The starting design was an 82-residue helical minibinder that lay against a DUF2017 family protein from Mycetocola, mainly through its third helix, with its first helix alongside.

Target sequence: MSVSIGAVHLDQNGFTLLLEEHERAILSDLAVQLIEVLEDPTDPVSERLYPDAYPEDAEASAEFRRLTRGDLDDARIHGARLLADTIPADPAPALSRADAETVMRALGDLRQVLAERLSITTQTPEADPEEPLTGLYDWLGYIQESLVLALVRGDEESGRLAKS

Starting design: MDDDKKERREIRLEIMKEFAKNLYPLIIKFVKKSGNSEKHEEILEEAEKIIDDLDSLDEDDLIDSFVKLVKIFIKFIFKRSR

Along binder helix 3, Ile63, Phe66, Val67 and Val70 covered the target's His22, Ala25 and Ile26. Further on, the binder's Phe73, Ile74, Ile77 and Phe78 met a largely nonpolar target surface that included Leu30, Leu110, Leu114 and Leu133. Helix 1 reached the target's His22 and Pro132, and charged residues near both ends of the binder formed salt bridges. All structures and outcomes here came from computation, and no affinity was measured.

The first variant was F73Y+F78Y, both in helix 3. Binder Phe73 had rested on the target's Leu133 and Leu136, and Phe78 on Leu30, Gln33, Leu110, Val113 and Leu114. Versus the starting design, the pair was predicted to bind far worse and was dropped. No reliable pose emerged. Burying a hydroxyl among nonpolar side chains is costly, which may explain this, though neither tyrosine could be blamed individually.

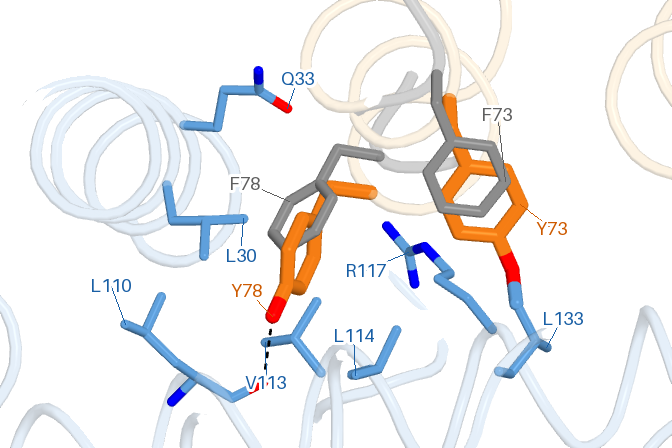
F78Y and F73Y near target Leu30, Leu114, Arg117 and Leu133, with old side chains gray, new ones orange and target residues blue. Here and below, any dashes link polar atoms that lie close in one sampled model; some don't hold up in repeat predictions, and the text doesn't count them.

K79H replaced a binder lysine at the end of helix 3 that had formed a salt bridge with target Glu36. Predicted binding improved greatly, and this became the working design. His79 hydrogen-bonded to the target's Gln33 and Glu36 and lay against the latter. Binder Phe78 also reached target Val37, and binder Arg80 bonded to the backbone of target Arg117. A compact polar ring probably suited this spot better than a long, flexible cation.

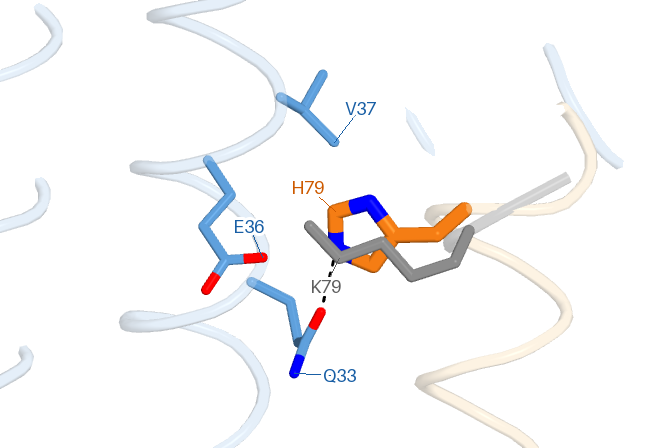
K79H beside target Gln33, Glu36 and Val37.

F19M+N22K changed helix 1, where Phe19 had leaned on target Pro132 and Asn22 had only grazed it. The replacements boosted predicted affinity, and both were kept. Met19 still touched Pro132, Lys22 formed a salt bridge with target Glu131, and binder Phe66 lost contact with target Ile26. The new charge pair was a plausible source of the gain, but the two replacements were not tested separately.

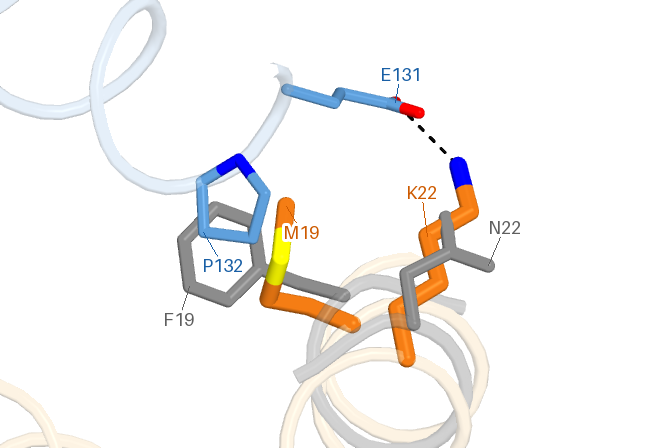
F19M and N22K beside target Glu131 and Pro132.

I63L altered a helix 3 residue that had sat against target His22. Versus the working design, it was predicted to bind far worse, so Ile63 stayed. The leucine still touched His22, and the binder's Phe30 and Ser81 gained contacts with the target's Thr121 and Pro44, respectively. These contacts did not explain so large a loss.

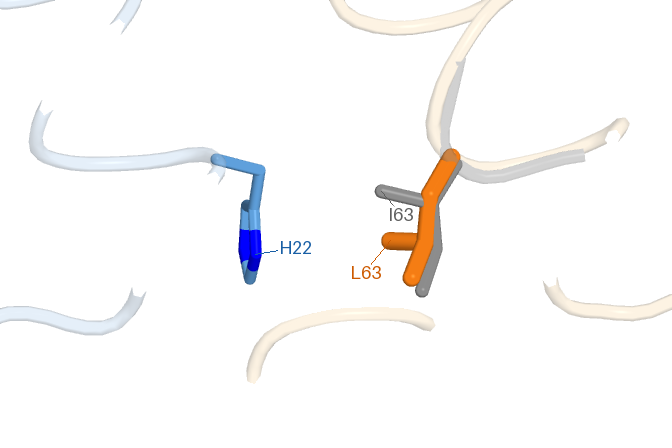
I63L beside target His22.

K71L+I77M combined two replacements in helix 3. Lys71 had lain against target Asp29, while Ile77 had touched target Arg117 and Leu133 and made a backbone hydrogen bond to Arg117. Binding deteriorated sharply in the prediction, and the pair was set aside. Both new side chains kept the same neighbours, and binder Ile74 reached target Leu136, but the hydrogen bond at 77 disappeared. That loss, or the removal of a positive charge beside Asp29, could have contributed.

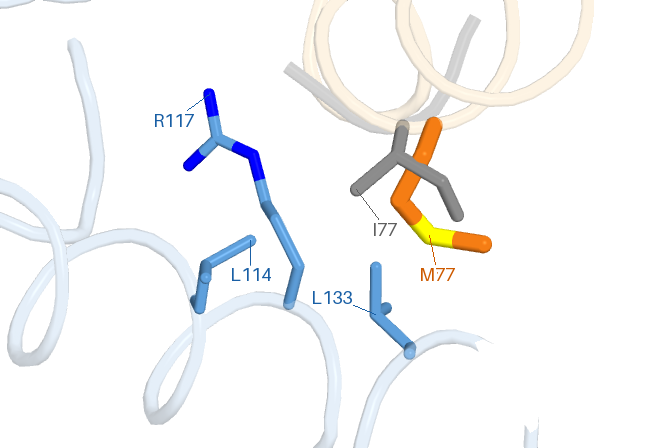
I77M among target Leu114, Arg117 and Leu133.

H79F exchanged the binder histidine that had hydrogen-bonded to target Gln33 and Glu36 for a nonpolar ring. It compromised predicted affinity, and His79 was retained. Phe79 lay against both residues but could bond to neither, suggesting that histidine's ring nitrogens mattered as well as its shape.

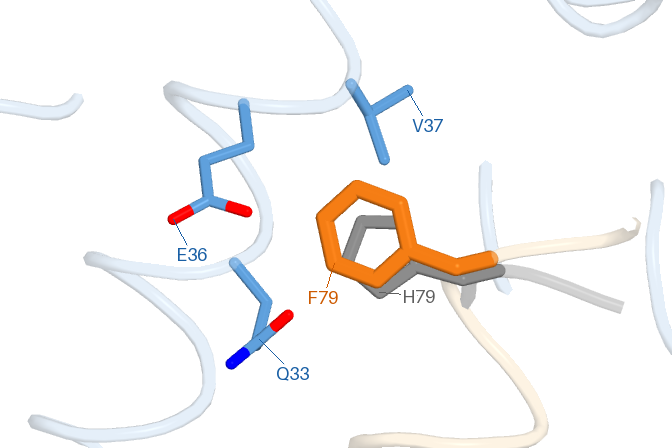
H79F beside target Gln33, Glu36 and Val37.

In F78L+R82Q, the binder's Phe78 had been filling a pocket lined by target Leu30, Gln33, Leu34, Val37, Leu110, Val113 and Leu114, while its terminal Arg82 had just brushed target Glu36. This variant was expected to bind far worse than the working design and was not adopted. Leu78 kept the backbone hydrogen bond to target Arg117 but packed only against Gln33, and Gln82 had no lasting contact. An underfilled pocket seemed the likelier cause, although the replacements came together.

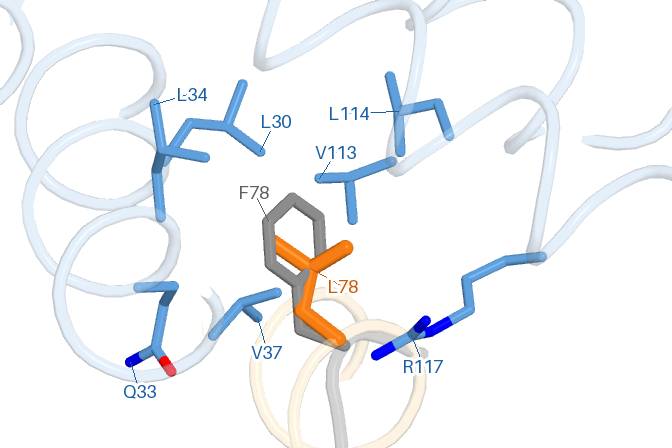
F78L among target Leu30, Gln33, Leu34, Val37, Val113, Leu114 and Arg117.

R80P fell in the binder's tail, where Arg80 was then hydrogen-bonded to target Thr121. Predicted binding held roughly steady, and the working design kept its arginine. Pro80 made only glancing contact with target Arg117. In this pose, the lost hydrogen bond apparently counted for little.

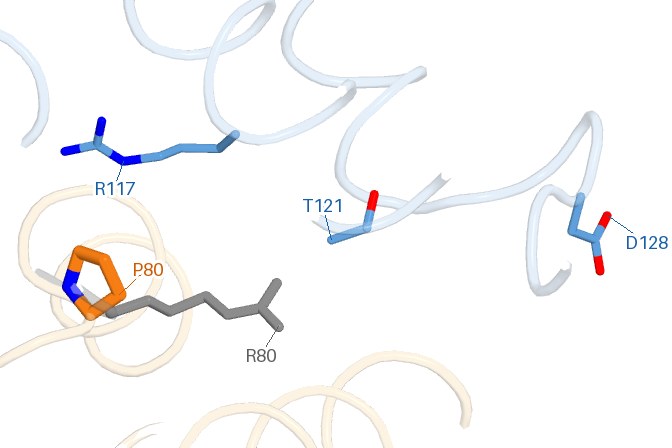
R80P near target Arg117, Thr121 and Asp128.

K33H+K71H replaced two binder lysines: Lys33 in helix 1, which had formed a salt bridge with target Glu126, and Lys71, which had rested on target Asp29. The pair weakened predicted affinity and was discarded. His33 made no consistent contact, while His71 hydrogen-bonded to Asp29 and binder Ile74 also came to touch that aspartate. Histidine is mostly uncharged at neutral pH, so losing positive charge near either acid may have outweighed the new bond.

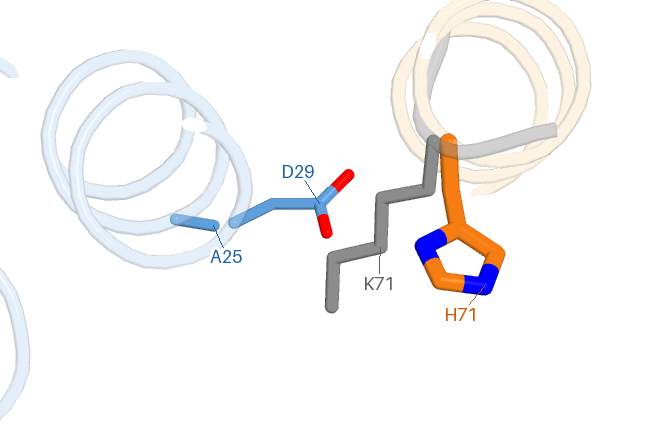
K71H beside target Ala25 and Asp29.

H79R put a positive charge in place of the binder histidine bonded to target Gln33 and Glu36. Versus the working design, it was predicted to bind worse, so His79 remained. Arg79 touched both residues and restored a salt bridge to Glu36, but the bond to Gln33 was gone. Taken with lysine and phenylalanine, this suggested that hydrogen bonding to both partners was worth more than charge or packing alone.

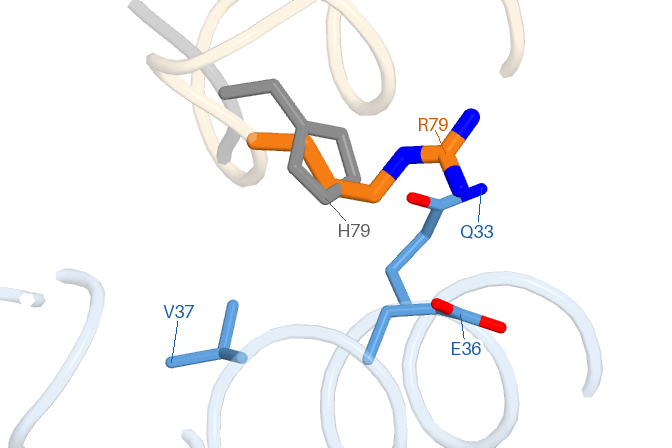
H79R beside target Gln33, Glu36 and Val37.

F78D placed a small acid where binder Phe78 had occupied the target's leucine- and valine-lined pocket. Computed binding deteriorated severely, and the variant was dropped. It gave no trustworthy pose. Aspartate would both leave the pocket empty and bring a charge into nonpolar surroundings. As a lone replacement, it tied a large predicted loss directly to position 78.

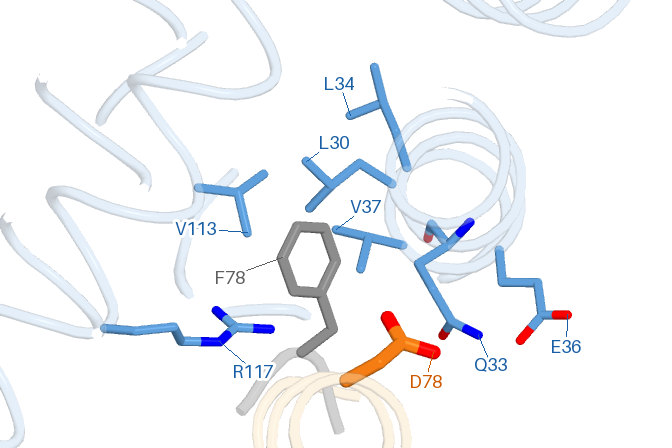
F78D, laid onto the earlier design's pose, among target Leu30, Leu34, Val37, Val113 and Arg117.

M19L changed the helix 1 methionine that had touched target Pro132. It left predicted affinity about the same, and Met19 stayed. Leu19 had no steady contact with the target, which implied that this position's packing contributed little.

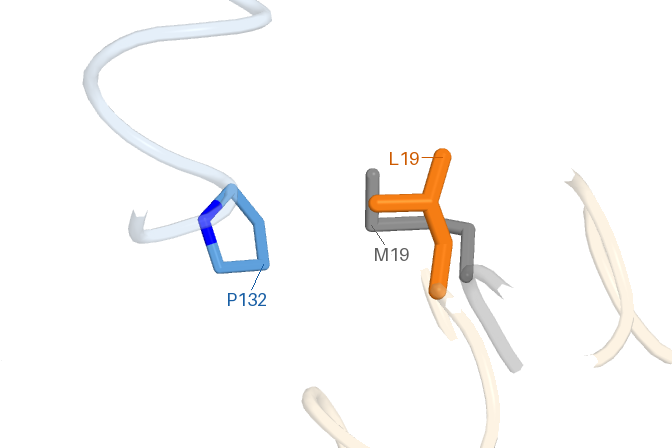
M19L near target Pro132.

V70T introduced a hydroxyl in helix 3, where Val70 had met target Ile26. The variant was predicted to bind about as well as the working design, which was left unchanged. Thr70 still lay against Ile26, probably because threonine closely matches valine in size and branching.

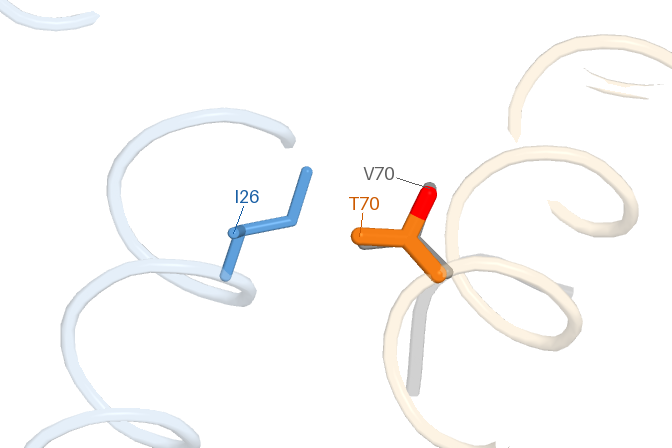
V70T beside target Ile26.

S81Y enlarged a residue in the binder's tail that had made no lasting contact with the target. Predicted binding improved, and the variant became the working design. Tyr81 hydrogen-bonded to target Thr121, and binder Lys29 gained contact with target Ala127. The longer side chain seemingly carried its hydroxyl across a gap that serine could not span.

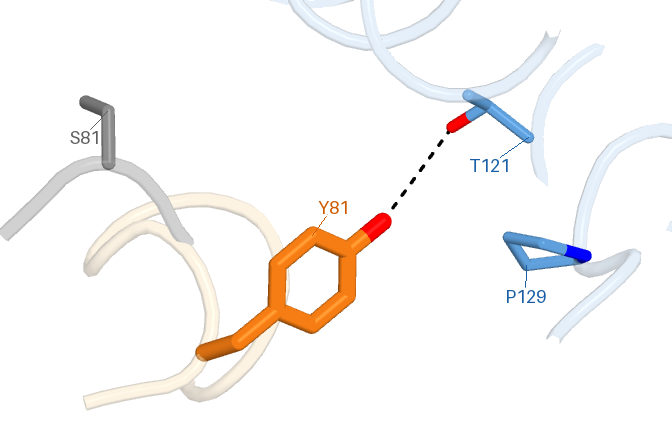
S81Y near target Thr121 and Pro129, with the old binder laid onto the new pose.

I77V shortened the helix 3 isoleucine that had packed against target Arg117 and Leu133. It greatly compromised predicted affinity and was not kept. Val77 retained its packing and backbone bond with Arg117 but lost Leu133, and the pose shifted. The binder's Lys22, Leu26 and Lys29 parted from the target's Glu131, Pro129 and Ala127, respectively, although new contacts arose elsewhere, including a salt bridge from binder Arg12 to target Glu20. Isoleucine's extra carbon probably helped seat the binder. Methionine had also reached Leu133 in a variant that fared poorly, so exact shape may have mattered too.

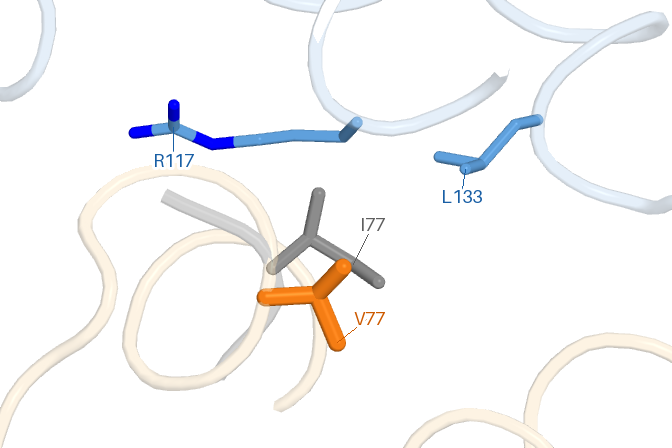
I77V beside target Arg117 and Leu133.

R80P was then tried on the design carrying Tyr81. Here binder Arg80 had formed salt bridges with target Asp40 and Asp43 and lain against Pro44 and the like-charged Arg117. Versus the working design, the variant was predicted to bind worse, so Arg80 stayed. Pro80 touched only Arg117. The binder's Leu26 and Phe73 lost target Pro129, while its Tyr81 gained target Pro44 and its Arg12 paired with target Glu20. A replacement that had been neutral earlier probably cost more now because the arginine had acidic partners to lose.

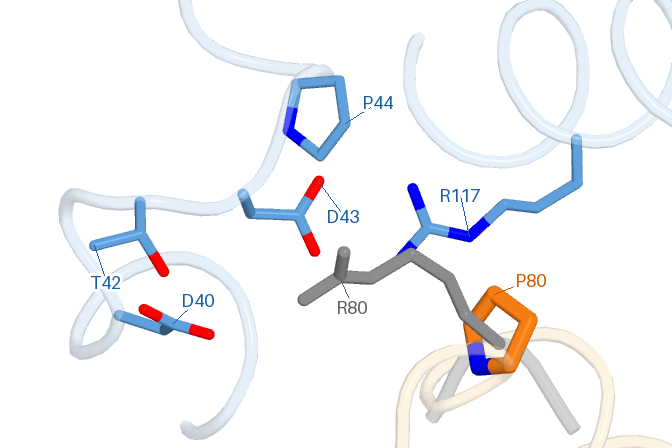
R80P near target Asp40, Thr42, Asp43, Pro44 and Arg117.

The best design overall carried F19M+N22K+K79H+S81Y. It had a confidently modelled interface and was predicted to bind far better than the starting design.

Final design: MDDDKKERREIRLEIMKEMAKKLYPLIIKFVKKSGNSEKHEEILEEAEKIIDDLDSLDEDDLIDSFVKLVKIFIKFIFHRYR

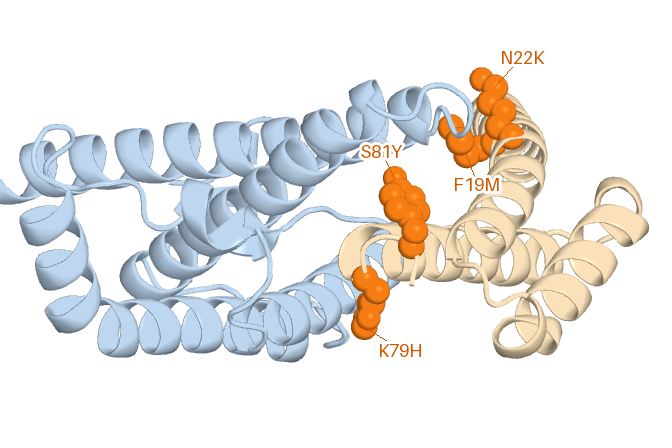
The whole final complex, with the target pale blue, the binder pale orange and side chains that differ from the start as orange spheres.

For this target, the predictions favored a binder anchored by the end of helix 3. That meant a large nonpolar ring at 78 to fill the pocket around target Leu30, Val37 and Leu114, and isoleucine at 77 against target Arg117 and Leu133. Binder Phe73 and Ile74 completed this core, though neither was tested alone. Isoleucine was also preferred to leucine at 63, for reasons that remained unclear.

Around the core, the predictions favored polar side chains matched to their partners: histidine at 79 for target Gln33 and Glu36, tyrosine at 81 for target Thr121, and arginine at 80 when it could reach target Asp40 and Asp43. Lysines at binder positions 22, 33 and 71 suited nearby target acids, on evidence from paired replacements only. Positions 19 and 70 tolerated conservative changes. The changes to avoid were shrinking 77, making 78 smaller or more polar, and trading the hydrogen bonds at 79 for charge or bulk.